# Side-chain swaps in a minibinder for a Streptomyces S24/S26 family peptidase

The starting design is a 66-residue minibinder that lays one strand alongside a strand of its target, a Streptomyces S24/S26 family peptidase. All structures and effects here come from prediction, and real binding may differ.

Target: MSALDAVAGRVSGGATVTFRPSGSSMVPLIRSRQQVVVAPVDPAKVEVGDIVLARVAGTVYLHRVSSVDPARKRVQISNNRGRVNGWTSHARVFGICVAVDGVARPGVTDKTRVDEQEAGGVAGRPLGSPQPGAVTRGLRPHSAR

Starting design: MFLTEKEAIAYLEKKGFKNIEFFYEDDPKDDDFFIFTDKNGNIYVDEPEVVYDKKTGTPYYQIEDF

The predicted pose of the binder on its target:
Amino acid sequence: MSALDAVAGRVSGGATVTFRPSGSSMVPLIRSRQQVVVAPVDPAKVEVGDIVLARVAGTVYLHRVSSVDPARKRVQISNNRGRVNGWTSHARVFGICVAVDGVARPGVTDKTRVDEQEAGGVAGRPLGSPQPGAVTRGLRPHSAR
Amino acid sequence: MFLTEKEAIAYLEKKGFKNIEFFYEDDPKDDDFFIFTDKNGNIYVDEPEVVYDKKTGTPYYQIEDF
């Protein structure tokens, strides 16, 4: 389980998570190790240009939305270097980037999923994909590396 | 600053973070990471840069402030 998988799990559970992504695939929107804040999202409100946390073909990305298909409940994500990652379902769109290095991204606040706390489970819980071999929370001993 | 796992946990505790979890990944493609919570309930996930002691193989993590 990677750090990005752990972020996806916590955001799917309704948490807002702060982390520092690595790599240059989102430059200049997100530079490596900039502090980002990702909040739970209503996938139906996602638009082209939003930066989302989503799973495509088993891999979690923090990438931009390049196309939407509301009729099929799908979004396409791409990096910021011209590579399309692919289409994925609304169920695999976990969160939306709301800030980078403390600077709020405009126009995303109304897309966050905030009613879950008051509704107490009336809204579906975020997807709990059955992931065989998923790491349980907590410390575990290092094996030899 | 580069810290062992135990030193990193103690450092985060000293800074006021709580519920500190460390994840050691067996897959060589995945790096180790920490999950922790501040006093306000905000959740952080950090995948620090790591270096290894050439003699002992002990990992040392570069913990950055949040």
């Amino acid at each position: 389980m990677s750090a990005l998988d752990a972020v996806a799990g916590r955001v799917s559970g309704g948490a807002t998570v702060t982390f520092r992504p690595s790599g240059s695939s989102m430059v200049p929107l997100i530079r490596s190790r900039q502090q980002v804040v990702v909040a739970p999202v209503d996938p139906a409100k996602v638009e082209v240009g939003d930066i989302v946390l989503a799973r495509v073909a088993g891999t979690v990305y923090l990438h931009r939305v390049s196309s939407v298909d509301p009729a099929r409940k799908r979004v396409q994500i791409s990096n910021n270097r011209g590579r399309v990652n692919g289409w994925t379902s609304h169920a695999r769109v976990f969160g939306i980037c709301v800030a980078v290095d403390g600077v709020a991204r405009p126009g995303v606040t109304d897309k966050t999923r905030v009613d879950e706390q008051e509704a107490g489970g009336v809204a579906g819980r975020p997807l709990g994909s059955p992931q065989p071999g998923a790491v349980t929370r907590g410390l575990r001993p290092h094996s030899a590396r | 600053m580069f810290l062992t796992e135990k030193e990193a946990i103690a450092y985060l505790e000293k800074k006021g973070f709580k519920n500190i979890e460390f994840f050691y990944e067996d897959d060589p493609k995945d790096d180790d990471f920490f999950i922790f919570t501040d006093k306000n309930g905000n959740i952080y996930v950090d995948e620090p840069e790591v270096v290894y002691d050439k003699k002992t193989g002990t990992p040392y993590y570069q913990i950055e402030d949040f």

Binder Ile43 and Val45 form backbone hydrogen bonds with target Thr18. Binder Phe33 rests against the target's N-terminal helix, while Phe66 lies across target Thr18, Arg20 and Gln35. Acidic binder residues pair with target Arg10, Arg20 and Arg33.

Every swap is in the binder, and each design is compared with the current lead, initially the starting design.

## The paired strand and the tail

How does Val45Thr + Phe66Trp fare?

Result: The calculation strongly disfavors it. No reliable pose emerges, so the new contacts are unknown. Val45 had nestled against target Ala3, Val7 and Val17, a greasy patch that may suit a hydroxyl poorly. Tryptophan might also crowd Phe66's site, and either swap could be responsible.

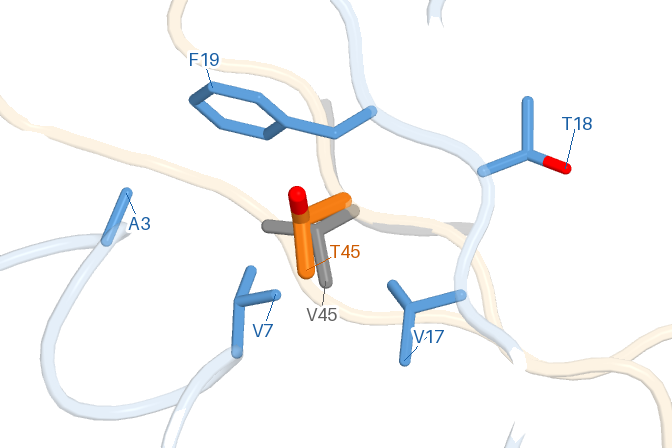
Val45Thr beside target Val7, Val17 and Thr18, with the old side chain gray, the new one orange and target residues blue. The close-ups each come from a single predicted structure, whose polar contacts are dashed; the discussion ignores those that don't recur across predictions.

## The outer strands and neighboring loop

What follows from Glu21Lys + Glu25Tyr?

Result: Predicted stability is essentially unchanged. Position 21 exchanges a salt bridge with target Arg10 for a nearby like charge, while Tyr25 preserves the packing and hydrogen bond at target Met1. The pose shifts, and new contacts, including binder Asp31 with target Ser22, may compensate.

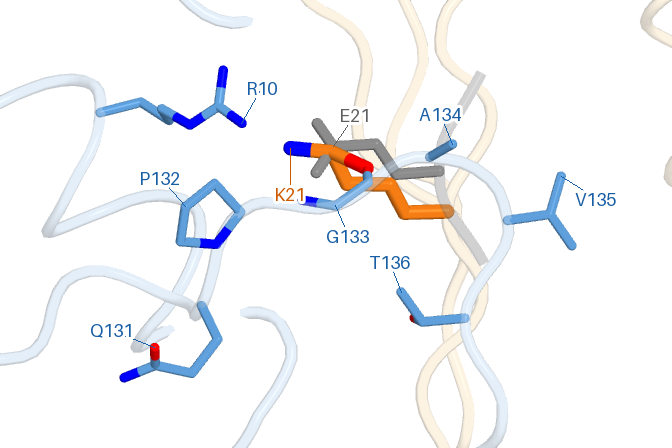
Glu21Lys with target Arg10 and Gln131 through Thr136.

Does Tyr52Phe matter?

Result: The calculation has no preference. Neither ring, on the binder's fifth strand, touches the target consistently, so the hydroxyl seems dispensable.

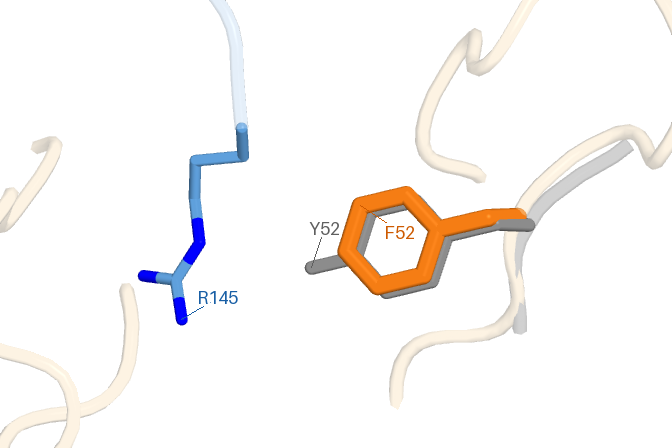
Tyr52Phe with target Arg145.

What does Asp26Thr do?

Result: It is neither favored nor disfavored. This loop aspartate only grazed target Ser143, and threonine finds no lasting partner.

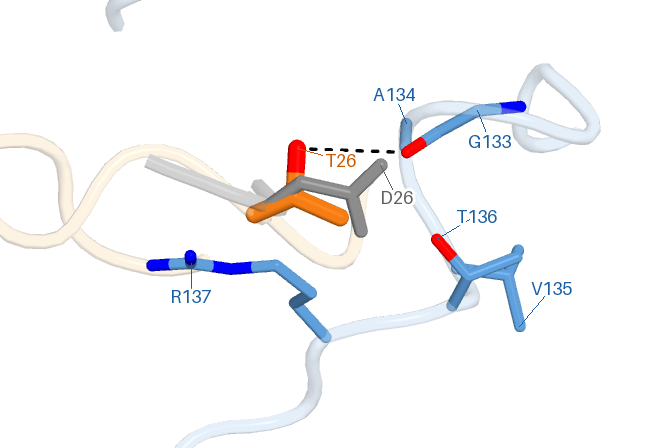
Asp26Thr, with the old binder overlaid on the new pose, and target Gly133 through Arg137.

And Asp26Trp?

Result: The modelled complex is about as stable as before. The large ring merely brushes target Arg140 and Ser143, apparently burying too little surface to matter.

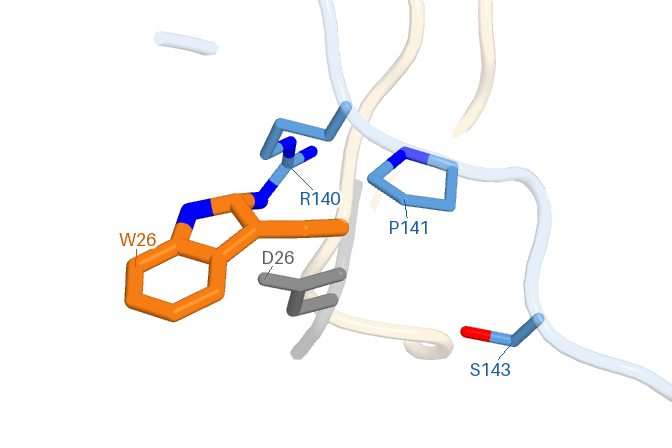
Asp26Trp with target Arg140, Pro141 and Ser143.

How does Asp30Leu + Asp32Ser compare?

Result: The calculation puts it level with the current lead. Asp30 sat against target Ser2, whereas leucine skims target Met1 and Arg140. Position 32 has no regular partner either way, and these two loop charges appear unnecessary.

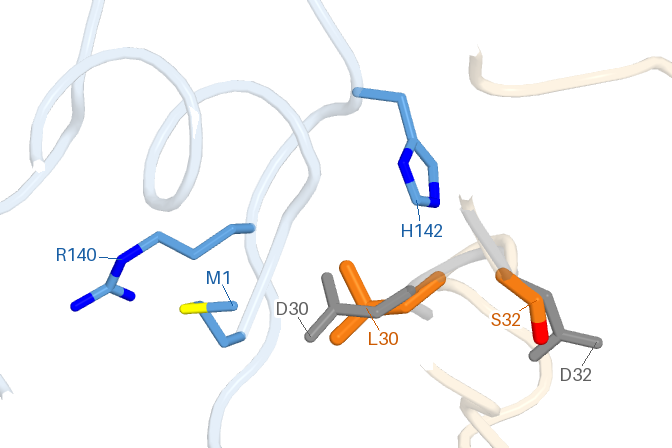
Asp30Leu + Asp32Ser, with the old binder overlaid on the new pose, and target Met1, Arg140 and His142.

What comes of Tyr24Phe?

Result: It has no appreciable predicted effect. As the pose adjusts, the ring moves from target His142 to Arg140, perhaps trading one loop contact for a comparable one.

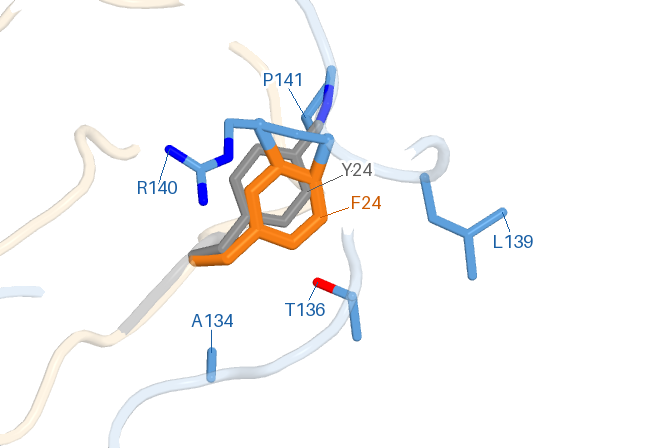
Tyr24Phe, with the old binder overlaid on the new pose, and target Leu139, Arg140 and Pro141.

## Along the paired strand

What is the effect of Ile43Val + Glu47Ile?

Result: The pair is predicted to stabilize the complex, and this design becomes the current lead. Val43 retains the backbone pairing with target Thr18 and packs against target Val17. Ile47 keeps glutamate's contact with target Ala3 and its backbone hydrogen bond to target Arg33, although binder Asp46 loses its salt bridge there.

A nonpolar side chain plausibly suits Ala3 better than a carboxylate. Ile43 also reached Val17 in several neutral designs, so that contact alone is a weak explanation. Neither swap can be credited separately.

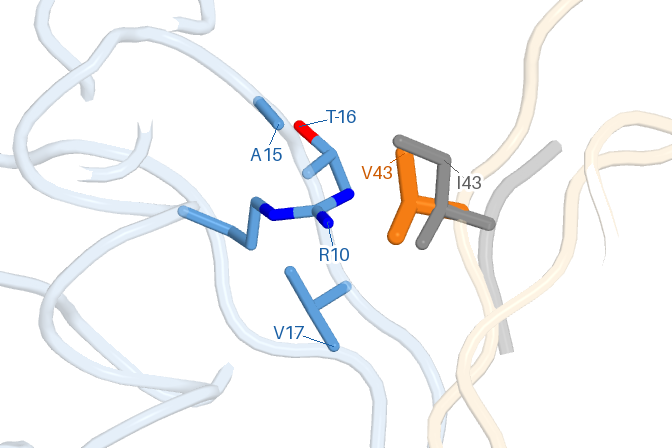
Ile43Val with target Arg10, Ala15, Thr16 and Val17.

Where does Tyr44Ser + Asp65Trp leave the complex?

Result: It is predicted to be greatly destabilized. Tyr44 covered target Thr18, which the short serine hardly reaches. Trp65 lacks Asp65's backbone hydrogen bond to target Arg20 and only grazes target Gln35. Binder Phe66 also comes away from target Thr18, Phe19 and Gln35, suggesting that the aromatic cover on this strand matters.

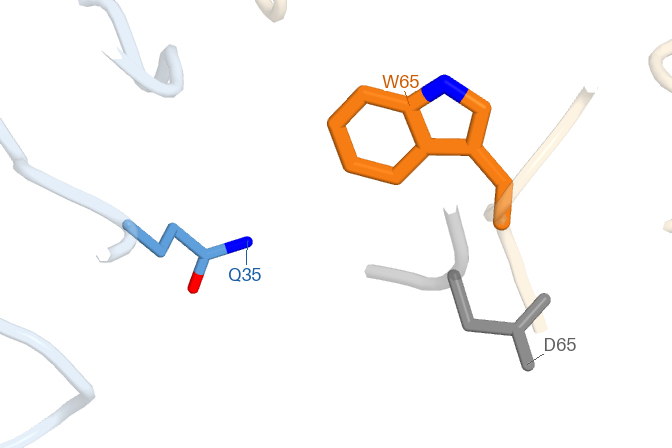
Asp65Trp with target Gln35.

## Facing the target's helix

How is Asp26Ser + Phe33Ile judged?

Result: The calculation disfavors it. Phe33 spanned target Met1, Ser2, Ala3 and Ala6, but isoleucine makes only glancing contact, and binder Ile47 loses its hydrogen bond to target Arg33. Position 26 remains unengaged and has tolerated other swaps, making the missing ring the likelier cause.

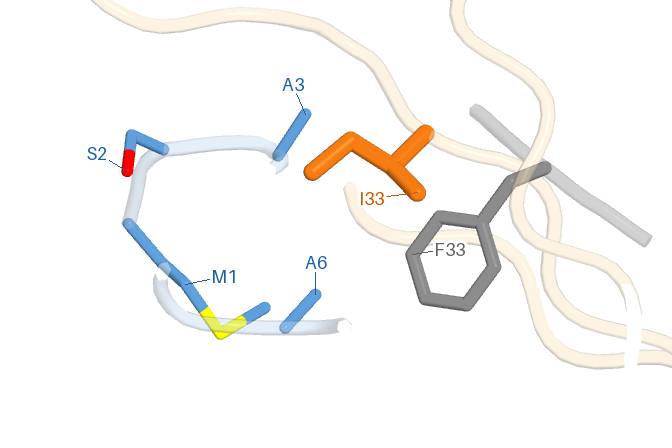
Phe33Ile with target Met1, Ser2, Ala3 and Ala6.

What about Glu5His + Ile35Leu?

Result: Computed stability holds roughly steady. Position 5, in the binder's helix, has no consistent target contact. Leucine, the same size as isoleucine, takes over the packing against target Arg10.

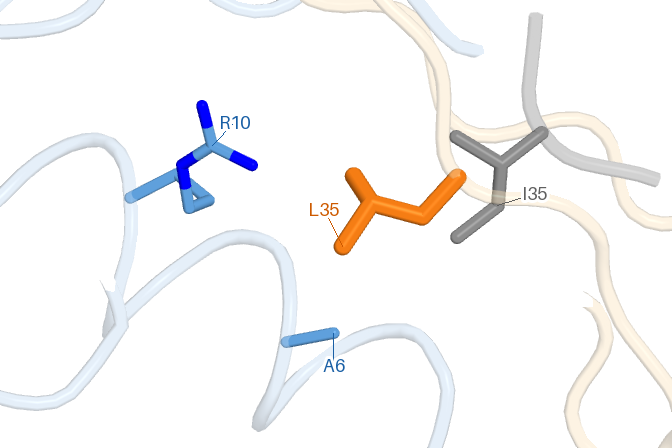
Ile35Leu with target Ala6 and Arg10.

What happens with Glu21Gln + Tyr24Lys?

Result: The calculation favors this design, making it the current lead. In a shifted pose, Gln21 only brushes target Arg10, where glutamate had a salt bridge. Lys24 grazes target Arg140, whereas tyrosine rested on target His142. These lighter contacts do not explain the gain.

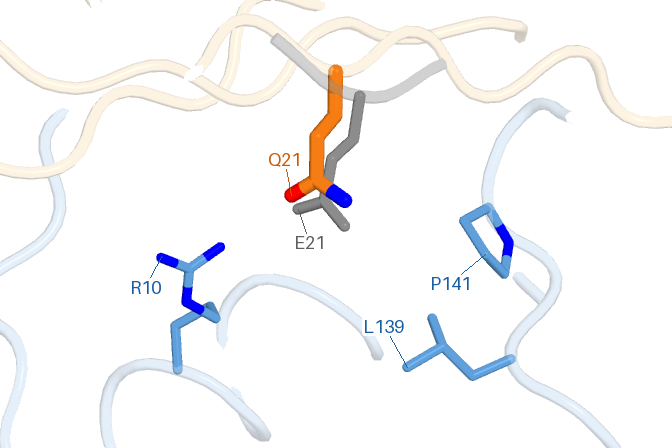
Glu21Gln with target Arg10, Leu139 and Pro141.

## The binder's C-terminal segment

Does Asp65Ser make a difference?

Result: The calculation is indifferent. Serine maintains the hydrogen bond to target Arg20, which uses the binder's backbone and so needs no acidic side chain.

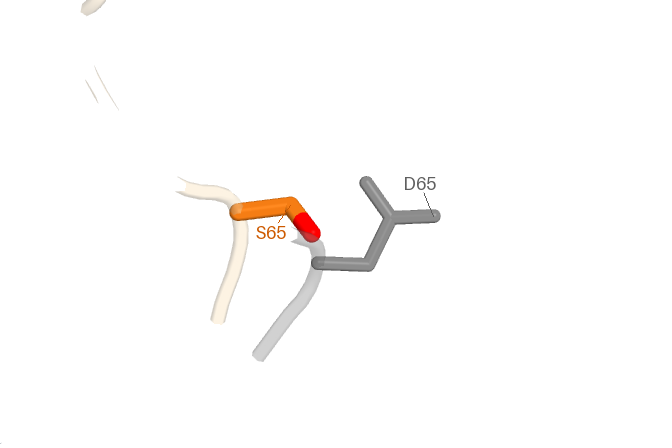
Asp65Ser, with no target residue near enough to be drawn.

What does Gln62Lys bring?

Result: It is predicted to stabilize the complex and is carried into the current lead. Neither side chain, on the binder's last strand, contacts the target steadily. The pose shifts, however: binder Asp46 replaces Glu64 as the salt-bridge partner of target Arg20, and binder Phe66 packs against that arginine. The benefit is probably indirect.

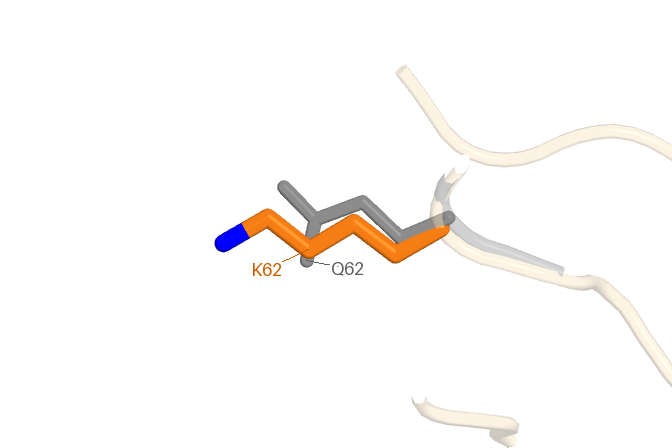
Gln62Lys, with the old binder overlaid on the new pose and no target residue near enough to be drawn.

How does Asp31Leu + Phe66Asp turn out?

Result: It is heavily disfavored by the calculation. Leu31 gives up only faint contacts with target Arg140 and Pro141. Asp66, however, loses all of the ring's packing on target Thr18, Arg20 and Gln35, and binder Asp46 and Asp65 both release that arginine. Removing the ring is the likelier cause, though this pair cannot prove it.

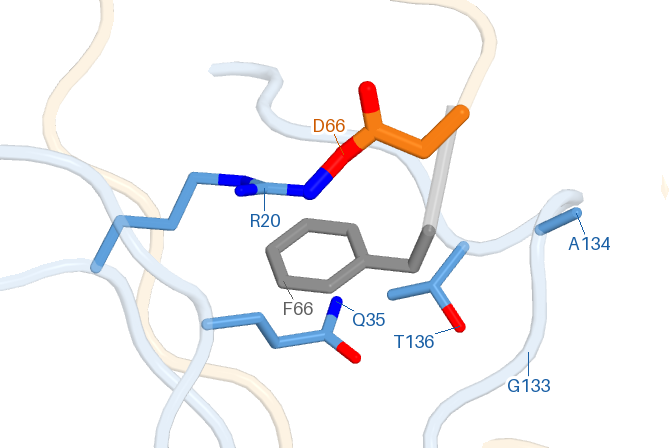
Phe66Asp, with the old binder overlaid on the new pose, and target Arg20 and Gln35.

## Around target Arg10

What is the outcome of Gln21Arg?

Result: The swap is predicted to destabilize the complex, so Gln21 stays. In the current lead, glutamine hydrogen-bonds to target Arg10, while arginine finds no stable contact. Losing that bond may be the cost. Charge repulsion alone is a doubtful explanation, since lysine was tolerated here earlier, alongside Glu25Tyr.

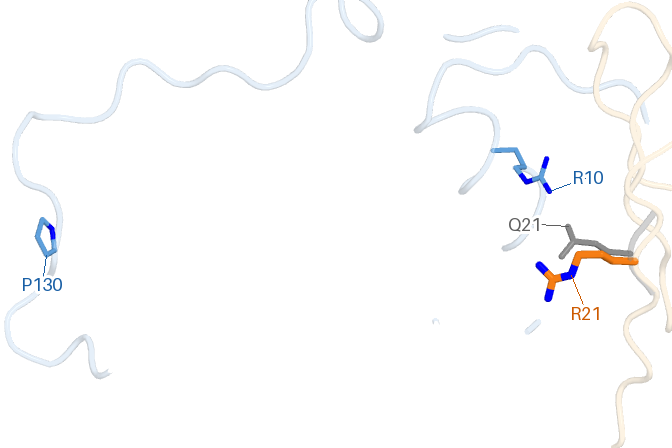
Gln21Arg with target Arg10 and Pro130.

And of Ile35Tyr?

Result: This swap is disfavored by the calculation. Tyrosine still packs against target Arg10 and adds a hydrogen bond to it, but the pose moves. Binder Gln21 loses its own bond to that arginine, and binder Phe23 and Glu25 stop packing on target Met1. The ring seems too bulky for a site that accepts isoleucine or leucine.

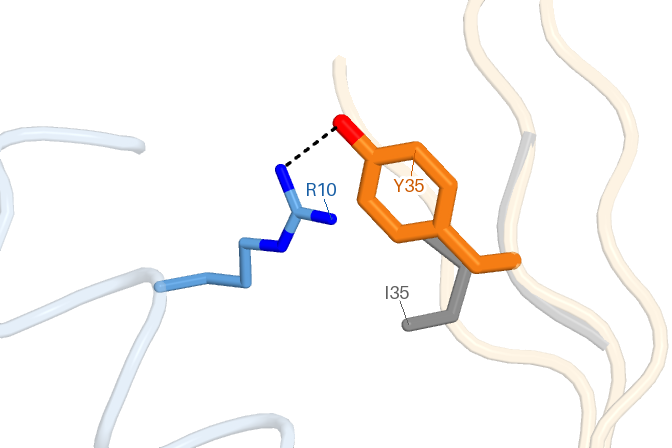
Ile35Tyr, with the old binder overlaid on the new pose, and target Arg10.

## The interface as a whole

The best design carries Glu21Gln + Tyr24Lys + Ile43Val + Glu47Ile + Gln62Lys. The calculation strongly favors it over the start and models its interface with confidence.

Final design: MFLTEKEAIAYLEKKGFKNIQFFKEDDPKDDDFFIFTDKNGNVYVDIPEVVYDKKTGTPYYKIEDF

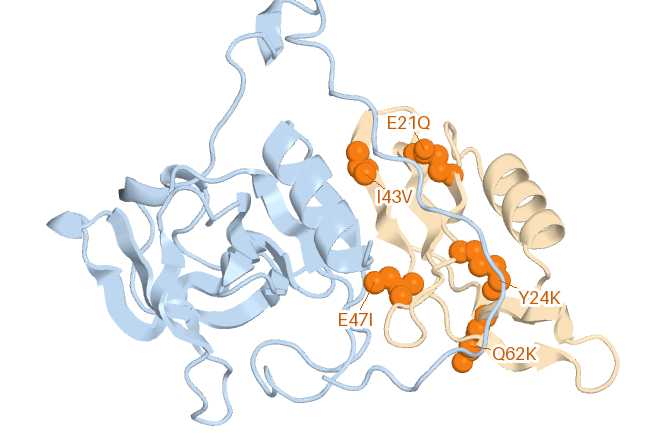
The final complex, with the target pale blue, the binder pale orange and side chains that differ from the start as orange spheres.

The predictions favor a binder strand paired with target Thr16 and Thr18, with compact nonpolar side chains: Val43 and Val45 against target Val17, and Ile47 against target Ala3. They also favor aromatic cover from binder Phe33 on the target's helix, and from Tyr44 and Phe66 around target Thr18. Much of this evidence comes from paired swaps.

Beside target Arg10, the preferred combination is a neutral hydrogen-bonding glutamine at binder position 21 and a medium aliphatic residue at 35. Target Arg20 is served by binder Asp46 and the backbone of residue 65, with Lys62 apparently helping indirectly. Binder positions 26, 30, 32 and 52 look permissive.

The predictions argue against arginine at 21 and tyrosine at 35. Less certainly, they discourage a polar residue at 45, tryptophan at 65 or 66, and small replacements for the rings at 33, 44 and 66.